Student: The target is a tetracyclin repressor-like C-terminal domain-containing protein from Actinomycetota: MLDSEQRRTFAALADVLIPASGPMPSATAAGVPEALIDQVLGYRPDLAETFAGAVASCAGQGPEAALDELAARRPDQFQALTLLTAGAYFLSPQVKSALPYDSPPRAAHDDTDAYVDMLVDVVERGFPTA

The starting nanobody is: EVQLVESGGGLVQPGRSLTLSCAASGFFISVFPMGWYRQAPGKQRELVAAISGDRTNYADSVKGRFTISRDNAKNSIYLQMNSLRPEDTALYYCARGSFVHISNVGVWGQGTQVTVSS

Predicted structure:
Amino acid sequence: MLDSEQRRTFAALADVLIPASGPMPSATAAGVPEALIDQVLGYRPDLAETFAGAVASCAGQGPEAALDELAARRPDQFQALTLLTAGAYFLSPQVKSALPYDSPPRAAHDDTDAYVDMLVDVVERGFPTA
Amino acid sequence: EVQLVESGGGLVQPGRSLTLSCAASGFFISVFPMGWYRQAPGKQRELVAAISGDRTNYADSVKGRFTISRDNAKNSIYLQMNSLRPEDTALYYCARGSFVHISNVGVWGQGTQVTVSS
Repeated sequence: MLDSEQRRTFAALADVLIPASGPMPSATAAGVPEALIDQVLGYRPDLAETFAGAVASCAGQGPEAALDELAARRPDQFQALTLLTAGAYFLSPQVKSALPYDSPPRAAHDDTDAYVDMLVDVVERGFPTA
Repeated sequence: EVQLVESGGGLVQPGRSLTLSCAASGFFISVFPMGWYRQAPGKQRELVAAISGDRTNYADSVKGRFTISRDNAKNSIYLQMNSLRPEDTALYYCARGSFVHISNVGVWGQGTQVTVSS
């Protein structure tokens, strides 16, 4: 469970990772730092310590610089952070409502499904499979 | 300050090649999905090519002709454009995407013009 300071730090990181863009909300606007991240941590208790370490390492810094340093020095923590952030985002009813369901043809210029599939695969792979 | 600066655009004849470059500052390009978009006159901006980790994706109209690449040491991405056609004429933008959608762009460059004409 994240304390209040950890949630504030995480909220800033999450909004750098997932800013608002067109119809898509930012991570904080989607509710990621509140209940959604706790749900995802419940699905992946094996990553909870690594995630908390990532957030702690980023405290007291600008979030862009913190993410750069984390990715370079602790790729395991960076991976847990980005995986769980993205997973929480796609649990949001607001995000699901904002996704374009009448999108243009998939083949040419829209790799949304591939990116989403990659993130979902990473979240699902976090559960032991063999 | 986060910035993306494109270069390498110009006027070229059909069938020729160009290489576009995008230099990033204020962040490491290895952290984010990166892409090239283009906007032809009177059309919406469209994704041309994207790179995230080891994966690349291309619009169908450019597959086999364009190649996106990344040089982490120079903090830059590139677009090699071969067999250029008049239909490739557009303003080309470098973009930093979000972790959830390559089309969810948080940072844009100013663009570099590519004109393919006889």

How does it sit on the target?

Tutor: Every structure here is predicted, and every effect on binding is a computed judgment of that interface, not a measurement. Numbering is sequential along each chain, with no antibody scheme.

The binder's CDR3 sets F99 and V100 against a largely hydrophobic target patch, while its N104 and V105 hydrogen-bond to a target loop. Binder R96 pairs with target E64, which framework V2 also touches. CDR1 rests against target V16, D68 and F78.

Student: What do the binder mutations F32I, S98D and N104D do?

Tutor: F32 rests on target V16, S98 grazes L17, I18 and P19, and N104 hydrogen-bonds to S21 and the P19 backbone. Computed binding goes down sharply, with no reliable pose. Two new carboxylates may be costly beside an uncharged loop, and aspartate cannot donate hydrogen bonds as asparagine's amide does.

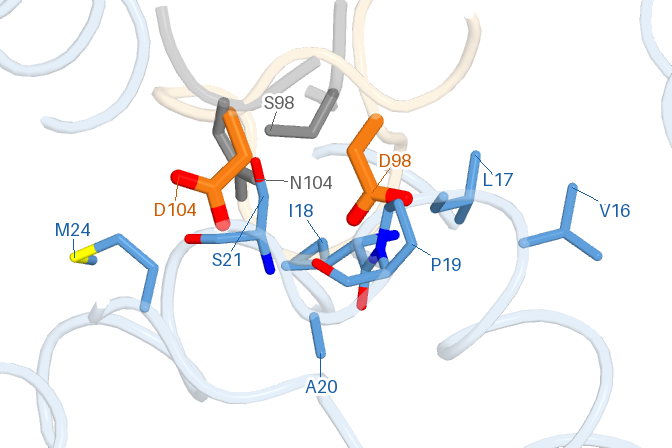
N104D and S98D near target I18, P19 and S21, with old side chains gray, new ones orange and target residues blue. These views use one predicted model apiece and draw its polar contacts as dashes; the discussion ignores those that don't recur across predictions.

Student: What about G26N, V31W and F32L?

Tutor: G26 skims target E64 and D68, V31 meets F78, and F32 meets V16. The calculation strongly disfavors this step and leaves the placement uncertain. Tryptophan may be too bulky here, though the other mutations could also matter.

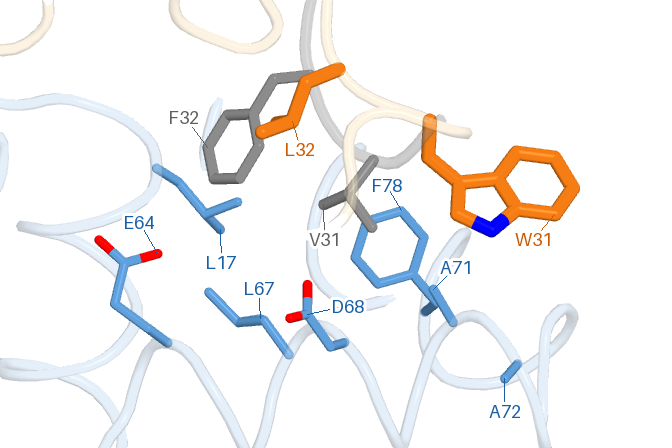
V31W and F32L near target L17, A71 and F78.

Student: And N104F with V105Y?

Tutor: N104 bonds to target P19 and S21, and V105's backbone also bonds to S21. Predicted affinity decreases greatly, and no dependable pose emerges. Phenylalanine lacks asparagine's hydrogen-bonding amide, and two rings might crowd this loop.

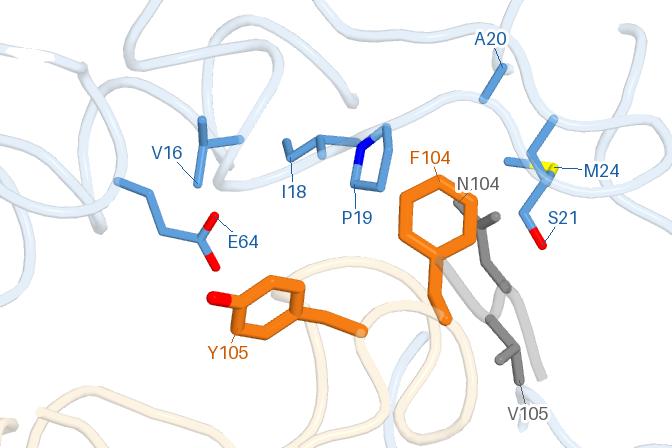
N104F and V105Y near target P19, S21 and M24.

Student: How do R55G and V100T fare?

Tutor: R55 has no lasting contact, while V100 nestles among target I18, A86, Y89 and F90. The pair is computed to be very unfavorable, with no trustworthy pose. Threonine is about valine's size, so its hydroxyl in these greasy surroundings is a plausible cause.

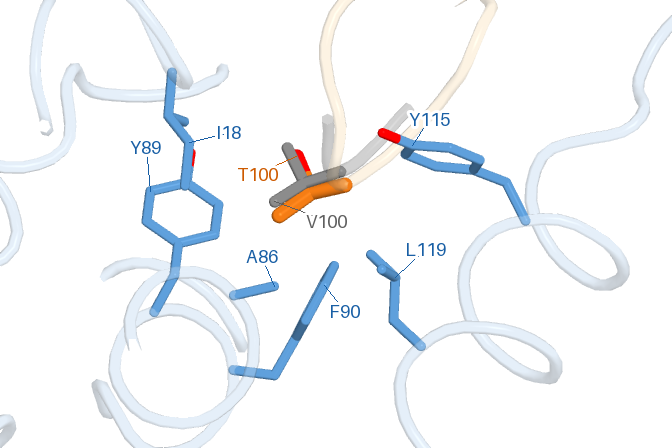
V100T near target I18, A86, Y89 and F90.

Student: What happens with R96Y and H101T?

Tutor: R96 forms the salt bridge to target E64, and H101 has no regular partner. Computed binding goes down steeply. The pose is unresolved, but tyrosine cannot supply a positive charge, which may explain the loss.

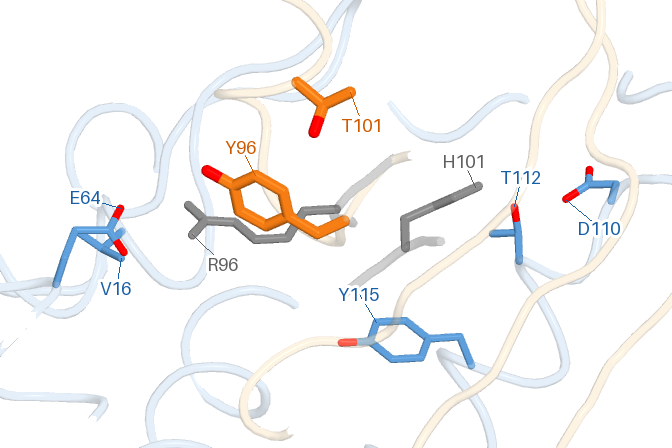
R96Y and H101T near target V16, E64 and Y115.

Student: And F28Y, P33R and Y58I?

Tutor: F28 lies against target D68 and bonds to it through its own backbone, while P33 and Y58 make no stable contact. The step is predicted to diminish binding greatly. Without a credible pose, the contacts offer no explanation.

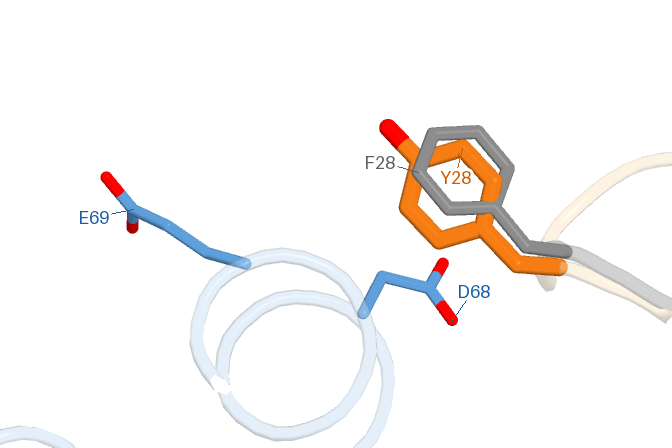
F28Y near target D68 and E69.

Student: What about S98I with I102H?

Tutor: S98 brushes target L17, I18 and P19, and I102 has no consistent contact. This is heavily disfavored by the calculation, which cannot place the binder reliably. Isoleucine may need more room than serine's spot allows.

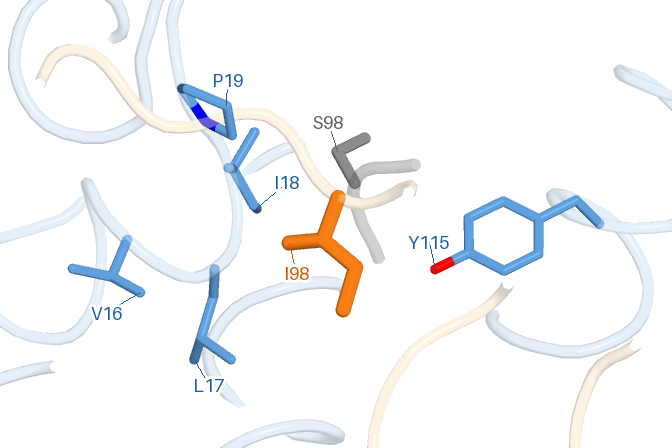
S98I near target L17, I18 and P19.

Student: And I102H paired with F32Y?

Tutor: F32 leans on target V16, while I102 has no regular partner. Predicted affinity decreases sharply, again without a clear pose. The added hydroxyl may suit that nonpolar contact poorly, but I102H is shared with the previous step and could contribute to both losses.

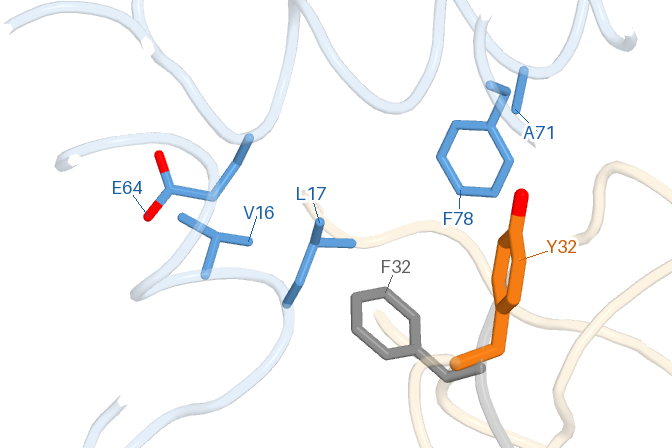
F32Y near target V16 and L17.

Student: What do F28T and F99I do?

Tutor: F28 contacts target D68. F99 presses against target L17, F78 and T82, with a backbone-to-backbone hydrogen bond to L17. Computed binding goes up greatly, making this the best design so far, and both mutations carry forward.

In a shifted pose, both backbone bonds survive. T28 adds a side-chain hydrogen bond to target D68, I99 trades target F78 for I18, and binder F32 leaves V16. A hydroxyl probably suits the aspartate better than a ring, and isoleucine may seat CDR3 more snugly, but their contributions cannot be separated.

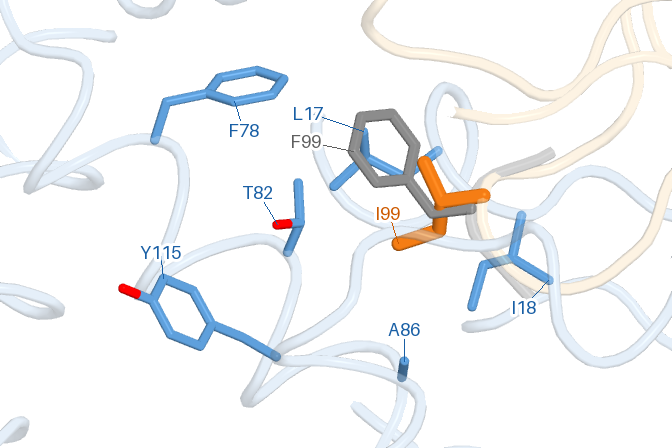
F99I near target L17, I18, F78 and T82.

Student: From there, what about T28R and I99T?

Tutor: T28 bonds to target D68, and I99 fits against L17, I18 and T82. The pair is computed to be highly unfavorable. The pose moves, R28 forms a salt bridge with target D68, and T99 adds a bond to the L17 backbone but loses I18 and T82. The new polar contacts apparently cannot repay the lost hydrophobic packing.

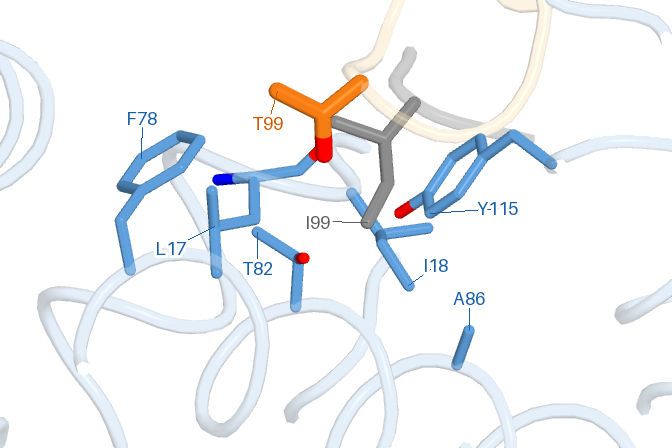
I99T near target L17, I18 and T82.

Student: How about R55Q with R96H?

Tutor: R55 still lacks a stable partner, and R96 pairs with target E64. Predicted affinity decreases greatly, leaving no reliable pose. Histidine is shorter and mostly neutral, so losing the salt bridge is a likely cause, as with R96Y.

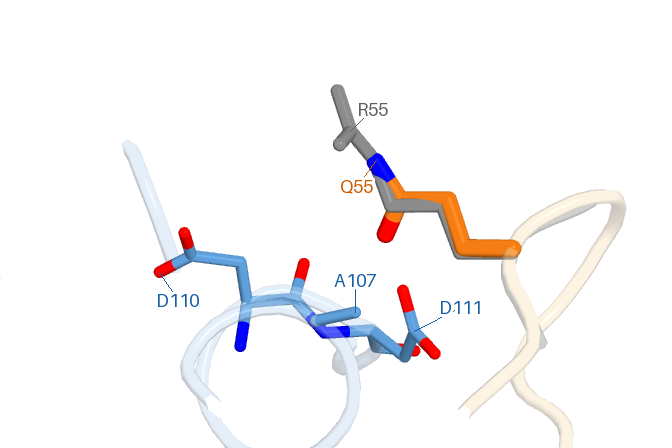
R55Q near target A107, D110 and D111.

Student: And P33V, S52L and N57Y?

Tutor: None of the original residues holds a lasting contact. Computed binding is about level with the best design so far, so these are not kept. As the pose shifts, L52 grazes target R125, I99 gains T85 and A86, and N104 bonds to the P19 backbone. Binder T28 loses its bonds to target D68, so gains and losses may cancel.

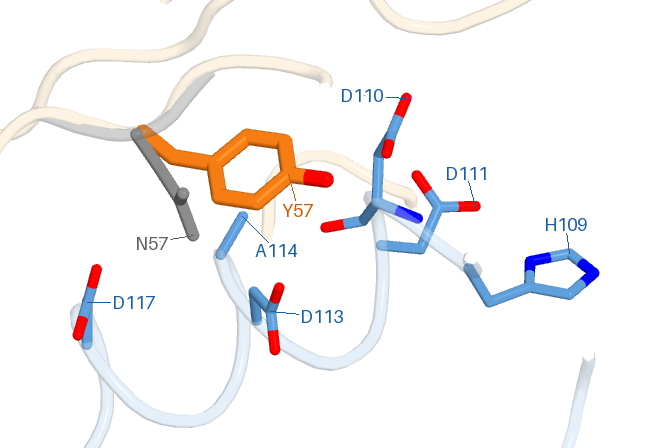
N57Y near target D111, D113 and A114.

Student: What comes of V31I and H101F?

Tutor: V31 touches target F78, while H101 has no settled contact. The step is predicted to boost binding and becomes the best design so far. With the pose adjusted, I31 reaches target A71 as well as F78, and F101 meets target F90, L99 and L119. Both extend nonpolar contact, so either could be responsible.

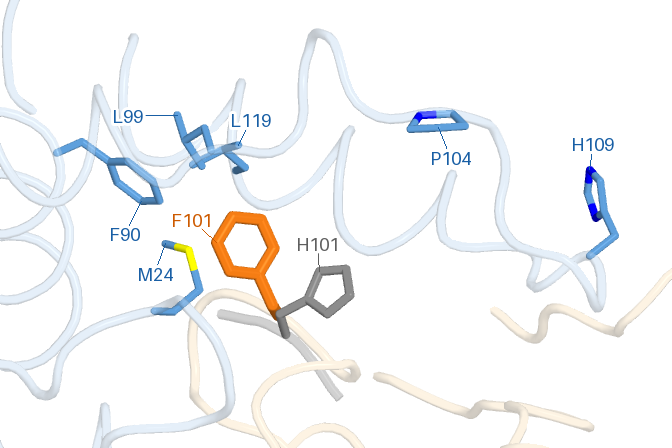
H101F near target F90, L99 and L119.

Student: What about F32Y with P33I?

Tutor: F32 now rests on target L17, and P33 skims M118. Computed binding goes down sharply. The binder shifts, with Y32 still on target L17, I33 lacking a stable contact, and N104 losing its packing against M24. F32Y now features in two large losses, which casts suspicion on the hydroxyl without isolating it.

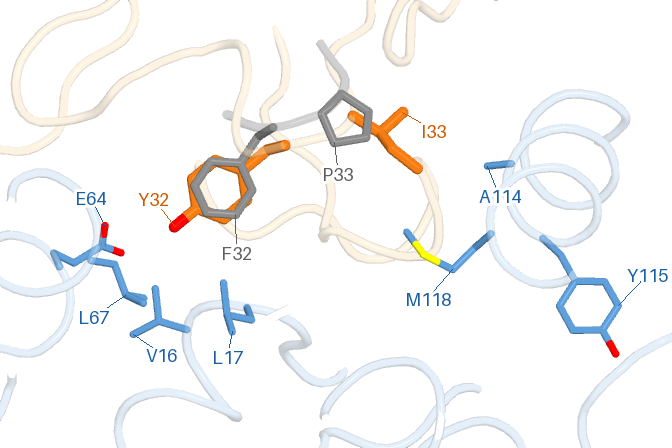
F32Y and P33I near target V16, L17 and M118.

Student: And Y58R, V100F and F101L?

Tutor: Y58 has no regular partner. V100 contacts target I18, A86, Y89 and F90, and F101 contacts target F90, L99 and L119. Predicted affinity is essentially unchanged, and the mutations are dropped.

In the altered pose, F100 keeps target I18 and A86, while L101 only brushes M24. Binder F32 loses target L17, and I99 loses I18. These thinner contacts do not explain the tie, though positions 100 and 101 both stay hydrophobic.

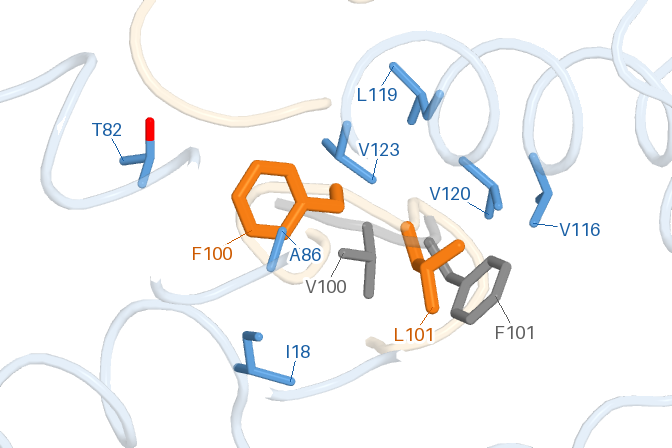
V100F and F101L near target I18, A86 and L119.

Student: How do I99K and G106L fare?

Tutor: I99 sits against target L17, I18 and T82, and G106 just reaches P19. The calculation strongly disfavors them and finds no dependable pose. Burying lysine's charge in that patch is probably costly, and replacing glycine might also strain CDR3.

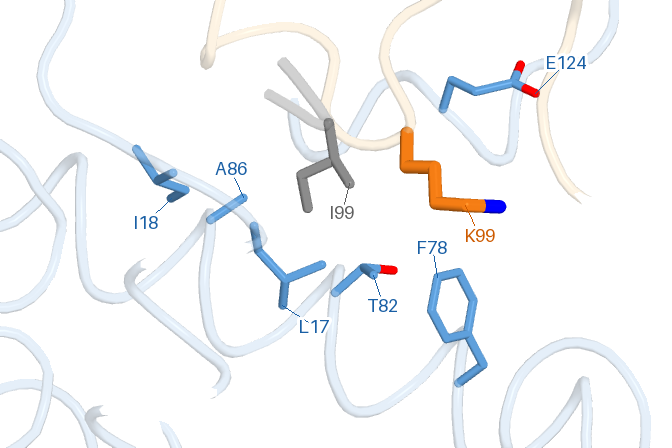
I99K near target L17, I18 and T82.

Student: What about S52L and N57Y without P33V?

Tutor: S52 now lightly touches target M118, and N57 skirts D113 and A114. Computed binding hardly moves, so the best design so far stands. The pose shifts and neither new side chain finds a lasting partner, suggesting that bulk alone adds little here.

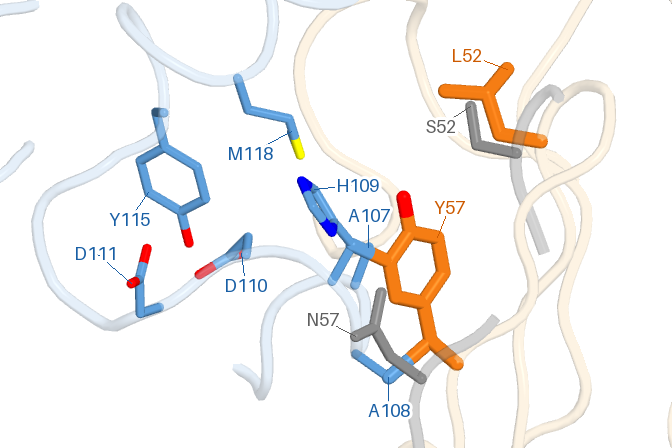
S52L and N57Y near target D110, Y115 and M118.

Student: And P33I, N57D and I102P?

Tutor: The existing contacts are all faint: P33 with target M118, N57 with D113 and A114, and I102 with Y115. Predicted affinity increases, and all three mutations are kept.

The pose changes so that D57 and P102 lie against target F127, which I33 grazes. Binder F32 regains target V16, while N104 gives up packing on S21, packs against P19 and hydrogen-bonds to Y89. Proline may stiffen CDR3 while offering the aromatic ring a nonpolar face, but no single mutation can take the credit.

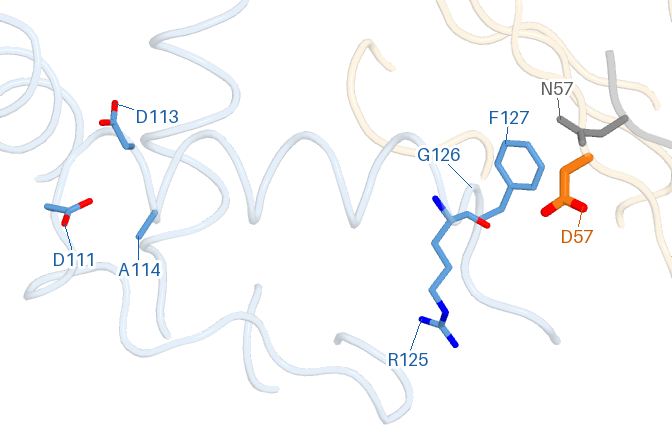
N57D near target R125, G126 and F127.

Student: Which design ranks best overall?

Tutor: The one carrying F28T, V31I, P33I, N57D, F99I, H101F and I102P, which has a confidently modelled interface and far better predicted binding than the start: EVQLVESGGGLVQPGRSLTLSCAASGFTISIFIMGWYRQAPGKQRELVAAISGDRTDYADSVKGRFTISRDNAKNSIYLQMNSLRPEDTALYYCARGSIVFPSNVGVWGQGTQVTVSS

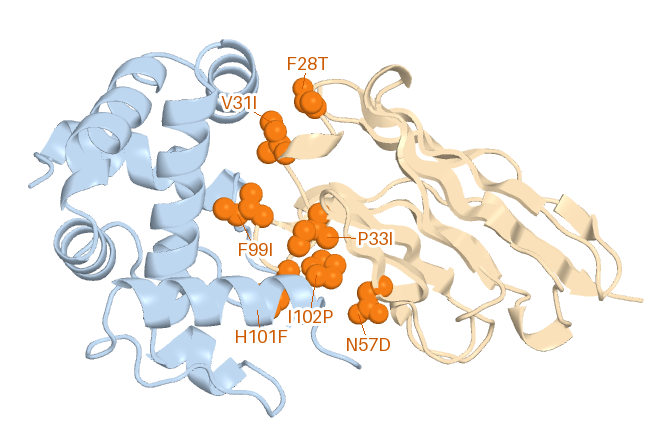
The whole final complex, with the target pale blue, the binder pale orange and side chains that differ from the start as orange spheres.

Student: So what does this target want from a binder?

Tutor: The predictions favor a hydrophobic CDR3 tip. Binder I99 meets target L17, I18 and T82, V100 meets target I18, A86 and F90, and F101 meets target M24, Y89, F90, L99 and P128. Positions 100 and 101 tolerate at least one other hydrophobic pairing. Binder P102, L47, A50 and D57 gather around target F127. In CDR1, I31 covers target A71 and F78, and F32 covers V16.

Around that core, they favor matched polar partners: a threonine at binder 28 for target D68, an arginine at 96 for target E64, and an asparagine at 104 for target P19 and Y89. The backbones of binder S103 and V105 hold target S21.

Because the mutations come in groups, the warnings are inferences. The calculation disfavors variants with polar or charged side chains at binder 99, threonine at 100, tryptophan at 31 or histidine at 102, and those replacing F32, R96, the small S98 or N104. It also appears not to reward extra polar bonds bought at the expense of hydrophobic packing.